User: What surface does this antibody Fv cover on its target, a ribosomal protein eL8/eL30/eS12/Gadd45 domain-containing protein?

Target: MSLVEKIKEAMKKNRIVYGYREVIKFIRNNKVEIVILANNAPEKVKKMILNSNVPVEIFNGGSKEIGTICGKPYPISVIAVKAEG

Starting design: VH: EVQLVESGGGLVQPGRSLRLSCAASGFTISSYHMHWVRQAPGKGLEWVSGIVHNIDYTGYADSVKGRFTISRDNAKNSLYLQMNSLRAEDTALYYCAKRRGSDNSVTTEFDVWGQGTMVTVSS VL: DIQMTQSPSSVSASVGDRVTITCRATQGIRKYLAWYQQKPGKAPKLLIYAADSLESGVPSRFSGSGSGTDFTLTISSLQPEDFATYYCQQAPSFKATFGGGTKVEIK

This is the structural model for those sequences.
């Protein structure tokens, strides 16, 4: 299953956390399946996400592409897929 | 046939610098996240630094942050560790390690290791 | 950072014995756990990835199990070449953390 297919499946199940601030807040107390990071994420965002203790995948595309996949009219540098439970 | 070979270790006084090299063969270093892991004599394994292959990001253990710099030269298929302001506690065998998968995940399973290069920091 | 507690720190065993080594993470890491074997004077060798997947070329007497915080490496029948130190390692984050090691010694 491709990363895009995984994102779209998680969207259908309302299992996506959108945005860097919301992802950082969520991962402190909640389990994630994976955090997805835009390849053009700002340095601060890269450091915060890549220093977290959760699985991270770097998307082969930028924040505009992630925003489009998520059906949002704005770029998104970070999303998280919540663990199924 | 996949191989990593470290070099550049030696005996140095505290406060000095060394540059470690790691030559890769049998695979393209730019396709994988690459890491340095060290082992003090008679001690366990300690992660030192890593470099992501597909974005501009390097990470460091707190004990070396600000003193060590990881880099790579894709044309030479080589990884480097510049070690400045060396301390006695940096004395260790330094391994170069390849992350197992070539995907964009930053997980840290290491399937290929070099034999290491010894760094001794002593007065 | 995720800390890894490995036990026992050493075990004395005979050829043919079943050896079990445990590893505990300070937070859940799902199945992102690797096991390494290290012989004196040699680099670590990956045995198990994803908690229970055997790396190519590793004998089937090695097996891994566990998920979440508690993990086990089992050697079903110890062979002479298995006397070594074994390390677990949390794998979900870019910053790797290793357990303290378990030395398997000849009795």

Reply: It covers a helix bearing target Lys46 and Leu50, the following loop through Pro55, and a strand from Val56 to Ile58. VH meets the helix and strand, while VL lies against the loop. Numbering is sequential along each chain. All structures and binding effects here are computed and would need confirming by experiment.

User: VH Ile55 rests against target Asn39, Lys46 and Ile58, VH Ser105 grazes the strand, and VL Gln27 grazes target Asn53. Is VH Ile55Trp + VH Ser105His + VL Gln27Thr likely to hurt the interaction?

Reply: Yes, it is predicted to hurt badly. No reliable bound arrangement emerges. The larger rings may crowd the interface, but no single edit can be blamed.

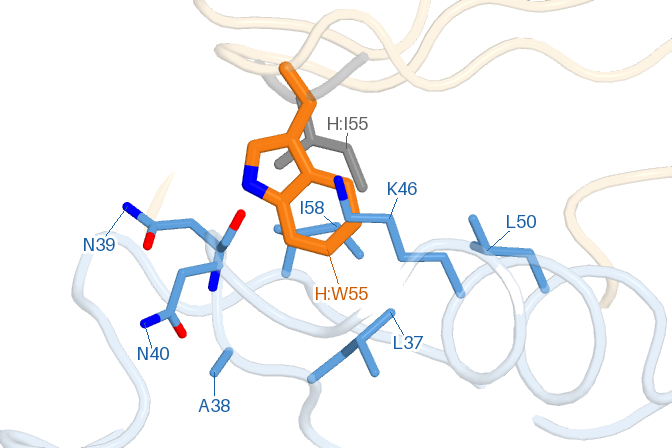
VH Ile55Trp is shown with the old side chain gray, the new one orange, and target residues including Asn39, Lys46 and Ile58 blue. Only one of the repeated predictions is pictured each time, with dashes for its possible hydrogen bonds; a bond that most other predictions lack is treated as absent in the text.

User: Would one expect VH Ser105Arg, where CDR-H3 skims target Val56 and Glu57, to bind less well than the parent?

Reply: Yes, much weaker binding is expected, and the placement becomes uncertain. Despite the nearby negative charge, a long arginine may not fit beside the strand.

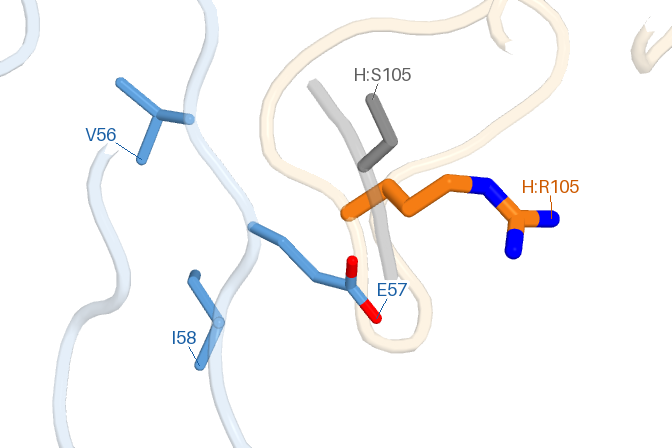
VH Ser105Arg is shown beside target Val56, Glu57 and Ile58.

User: VL Pro92 in CDR-L3 sits against target Pro55. Does VL Pro92His weaken binding?

Reply: No, predicted binding looks about the same. Histidine reaches target Val54 as well as Pro55 without evident benefit, so the parent stays.

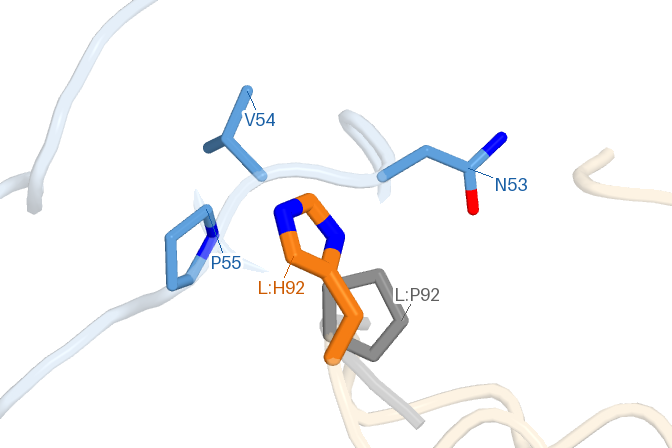
VL Pro92His is shown with target Asn53, Val54 and Pro55.

User: VH Tyr57 lies across target Lys46, Lys47 and Leu50 and hydrogen-bonds to Asn51. VL Ser93 brushes target Ser52 and Asn53, and VL Lys95 brushes Asn51. Would VH Tyr57Gln + VL Ser93Lys + VL Lys95Trp make a stronger or weaker binder?

Reply: Far weaker, by prediction, with no dependable complex. Losing the ring that covers the helix is a plausible cause, though either VL edit could contribute.

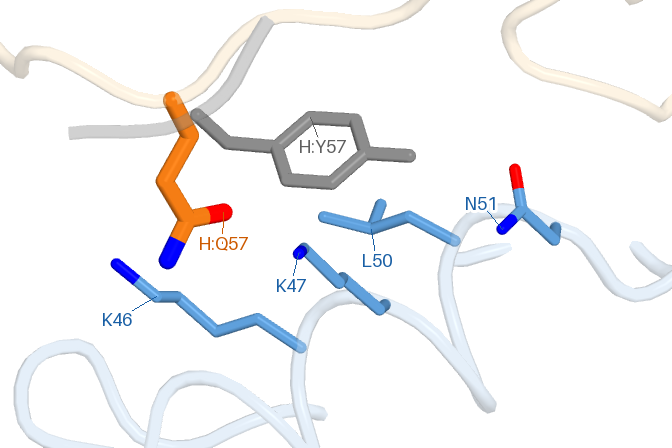
VH Tyr57Gln is laid onto the parent's pose beside target Lys46, Lys47, Leu50 and Asn51.

User: True or false: VH Asn54Lys, at a CDR-H2 contact with target Ile58, would cost some binding.

Reply: True, predicted binding drops. Lysine leaves Ile58 and only grazes target Asn60, suggesting that it is too long to keep the original fit.

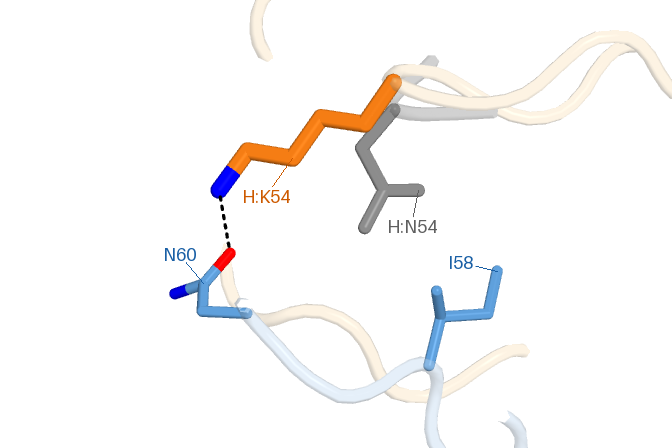
VH Asn54Lys is shown near target Ile58 and Asn60.

User: Should I prioritize VH Asn54Asp + VL Ser93Arg, changing that same Ile58 contact and the serine brushing target Ser52 and Asn53?

Reply: No, predicted binding falls sharply. Both edits put charge at neutral positions, but without a trustworthy structure the cause remains open.

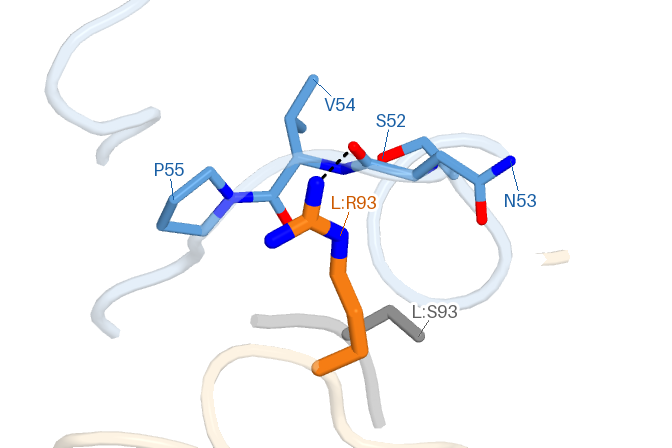
VL Ser93Arg is shown along target Ser52 through Pro55.

User: VH Asn104 leans on target Ile58 and hydrogen-bonds to its backbone through both main chain and side chain, while VL Pro92 meets target Pro55. Is VH Asn104Gly + VL Pro92Gly likely to hurt?

Reply: No, it is predicted to help, and this variant becomes the parent. VH Gly104 keeps the main-chain bond, VL Gly92 only skims target Val54 through Val56, and VH Tyr57 loses its contact with target Lys46. These contacts do not explain the gain, though glycine may let either loop settle with less strain.

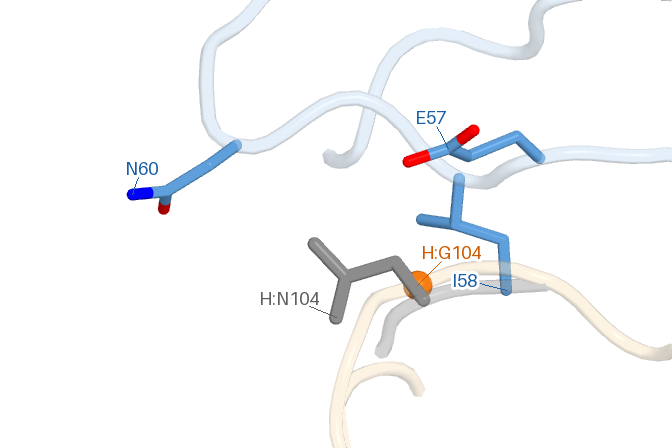
VH Asn104Gly is shown with target Glu57, Ile58 and Asn60.

User: VH Val52 makes only glancing contact with target Ile58. Would you expect VH Val52Gly to bind less well than the new parent?

Reply: Yes, far weaker binding is expected, with no convincing placement. The valine may support the shape of CDR-H2 in a way glycine cannot.

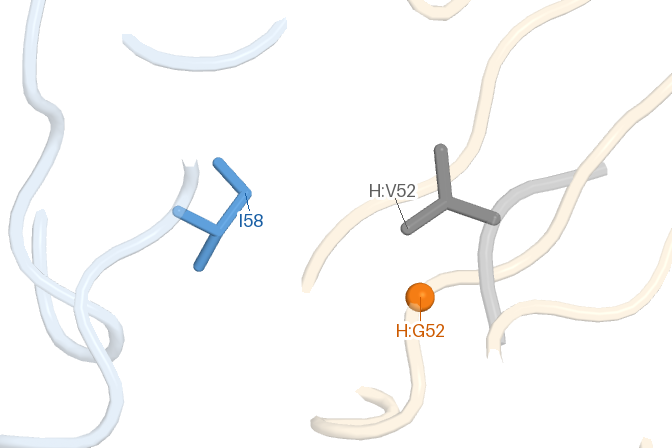
VH Val52Gly is shown next to target Ile58.

User: VH Gly104 holds target Ile58 backbone to backbone. Does VH Gly104Trp weaken binding?

Reply: Yes, the predicted loss is large. Tryptophan keeps that bond and presses against target Ile58, Phe59 and Asn60, but VH Asn54 comes off Ile58. Its bulk may disturb the neighbouring loop, outweighing the added contact.

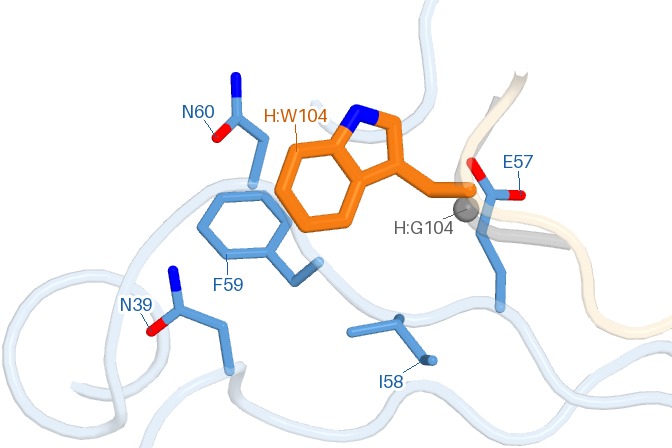
VH Gly104Trp is shown with target Ile58, Phe59 and Asn60.

User: VL Tyr32 rests on target Pro55, and VL Gly92 skims Val54 through Val56. Would you call VL Tyr32Phe + VL Gly92Glu stronger or weaker?

Reply: Weaker, as modelled. VL Glu92 settles against Pro55 while VL Phe32 hardly reaches it, and VL Arg30 gains a hydrogen bond to the target Glu33 backbone. Trading an aromatic contact for a charged one may suit the nonpolar proline poorly.

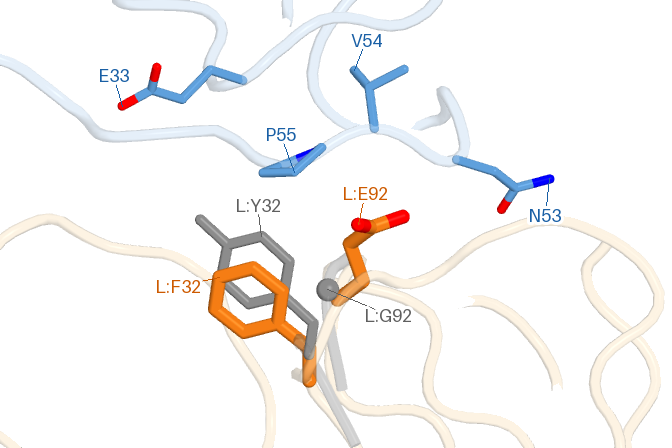
VL Tyr32Phe + VL Gly92Glu is shown around target Glu33, Val54 and Pro55.

User: True or false: VL Arg30Gln, where CDR-L1 lies against target Glu33, would cost some binding.

Reply: False, it gains predicted binding and is carried forward. Glutamine hydrogen-bonds to the Glu33 backbone, suggesting that a well-placed amide matters more here than an opposite charge.

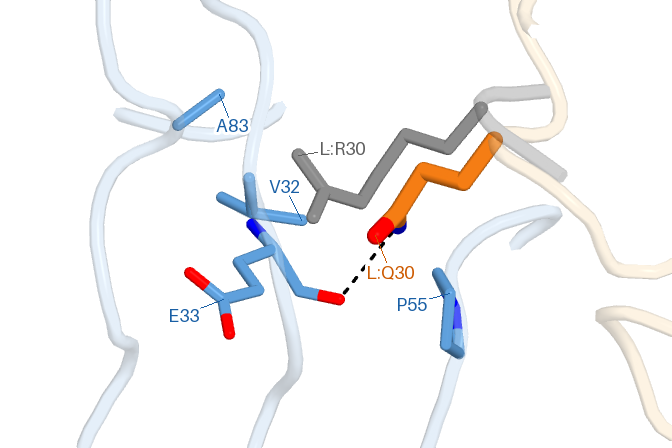
VL Arg30Gln is shown near target Val32 and Glu33.

User: VH Val52 grazes target Ile58, VH Thr107 has no consistent contact, and VL Gly92 skims target Val54 and Pro55. Should I prioritize VH Val52Leu + VH Thr107Ser + VL Gly92Tyr?

Reply: Yes, computed binding rises, making this the parent. VH Leu52 spans target Leu50 and Ile58, VL Tyr92 covers target Asn53 through Pro55, and VH Ser107 still lacks a steady partner. VH Ile55 also reaches target Leu37, VH Tyr57 regains Lys46, and VL Gln27 bonds to the Asn53 backbone. Fuller packing probably helps, though the edits' shares cannot be separated.

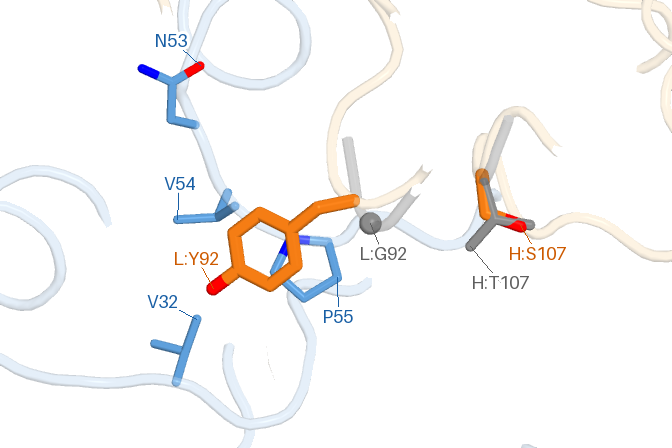
VL Gly92Tyr and VH Thr107Ser are shown with target Asn53, Val54 and Pro55.

User: VH Leu52 now contacts target Leu50 and Ile58, the VH Asp56 backbone bonds to Lys46, and VH Tyr57 covers Lys46, Lys47 and Leu50. Is VH Leu52Val + VH Asp56Asn + VH Tyr57Val likely to hurt?

Reply: Yes, severely, according to the prediction. VH Val52 loses target Ile58, VH Asn56 loses the bond, and VH Val57 misses Lys47. VL Phe94 picks up target Leu50, but VH Asn54 and Ile55 shed contacts, suggesting that CDR-H2 loosens as a whole.

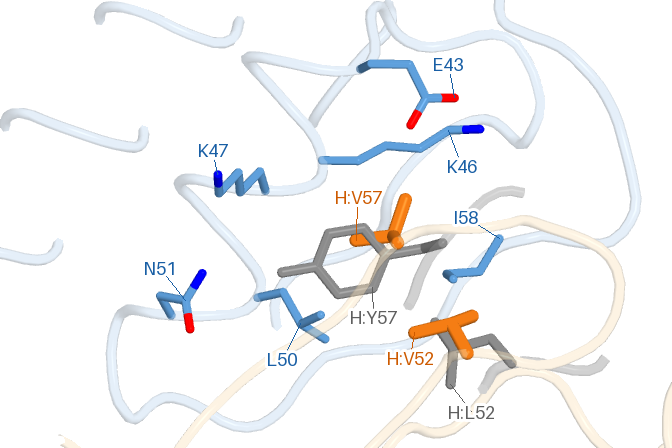
VH Leu52Val and VH Tyr57Val are shown with target Lys46, Lys47, Leu50 and Ile58.

User: With VH Asn54 on target Ile58 and VH Asp56 bonded to target Lys46, would one expect VH Asn54Thr + VH Asp56Leu to bind less well?

Reply: Yes, much weaker binding is expected. Both contacts survive, but VH Ile55 loses target Leu37 and VL Gln27 loses its bond to Asn53. Removing a negative charge near the helix's lysines might also matter.

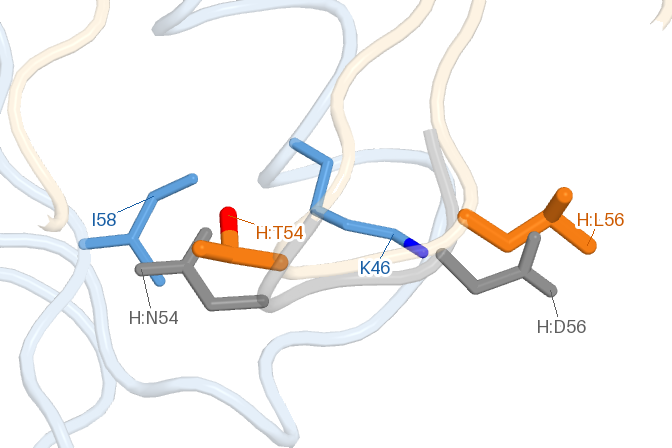
VH Asn54Thr + VH Asp56Leu is shown beside target Lys46 and Ile58.

User: VH Ile55 nestles among target Leu37, Asn39, Lys46 and Ile58, and VL Tyr92 covers Asn53 through Pro55. Does VH Ile55Phe + VL Tyr92Leu weaken binding?

Reply: Yes, it is predicted to. Both positions keep their partners, and VH Ser105 gains target Glu57. However, VH Leu52 leaves target Leu50, VH Asn54 leaves Ile58, and VL Gln30 loses its Glu33 bond, so the new shapes may shift their neighbours.

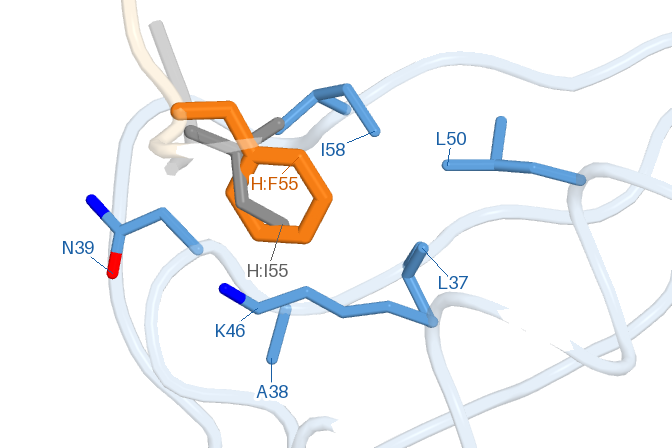
VH Ile55Phe is shown among target Leu37, Asn39, Lys46 and Ile58.

User: VH Leu52 touches target Leu50 and Ile58, VH Gly104 bonds to Ile58, and VL Gln30 bonds to the Val32 and Glu33 backbone. True or false: VH Leu52Ile + VH Gly104Asn + VL Gln30Arg would cost binding.

Reply: True, much of the predicted binding is lost. VH Ile52 keeps only target Leu50, VL Arg30 loses the hydrogen bonds, and VH Ile55 leaves Leu37. VH Asn104 retains its backbone bond and adds packing against Ile58, apparently without offsetting those losses.

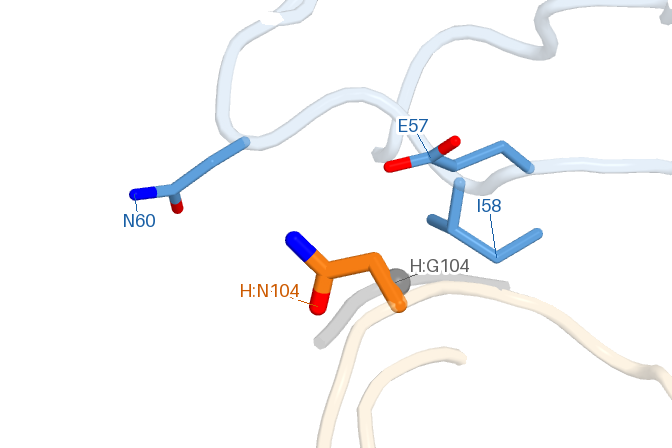
VH Gly104Asn is shown with target Glu57, Ile58 and Asn60.

User: Which design comes out best overall?

Reply: The current parent, predicted to bind far better than the start. It carries VH Val52Leu + VH Asn104Gly + VH Thr107Ser + VL Arg30Gln + VL Pro92Tyr, and its interface is modelled with confidence.

Final design: VH: EVQLVESGGGLVQPGRSLRLSCAASGFTISSYHMHWVRQAPGKGLEWVSGILHNIDYTGYADSVKGRFTISRDNAKNSLYLQMNSLRAEDTALYYCAKRRGSDGSVSTEFDVWGQGTMVTVSS VL: DIQMTQSPSSVSASVGDRVTITCRATQGIQKYLAWYQQKPGKAPKLLIYAADSLESGVPSRFSGSGSGTDFTLTISSLQPEDFATYYCQQAYSFKATFGGGTKVEIK

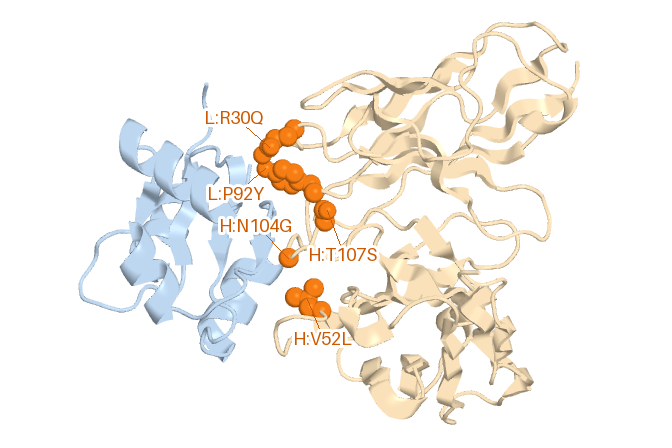
The whole final complex shows the target in pale blue, the binder in pale orange, and side chains that differ from the start as orange spheres.

User: What does this target want from a binder?

Reply: The predictions favor closely fitted nonpolar side chains around target Leu37, Leu50 and Ile58, supplied by VH Leu52, Ile55 and Val106. They also favor keeping the VH Tyr57 ring across the helix, with short, polar VH Asn54 and Asp56 nearby. The target strand pairs with the backbones of VH Gly104 and Val106, and small residues appear best at VH 104 and 105.

On VL, the favored design has Tyr32 and Tyr92 against target Pro55, and neutral amides at Gln27 and Gln30 bonding to target backbone.

The clearest things to avoid are glycine at VH 52, lysine at VH 54, tryptophan at VH 104 and arginine at VH 105. Most other preferences rest on combined edits and are less certain. Extra contact alone is a poor guide to predicted binding, especially when neighbouring residues lose their hold.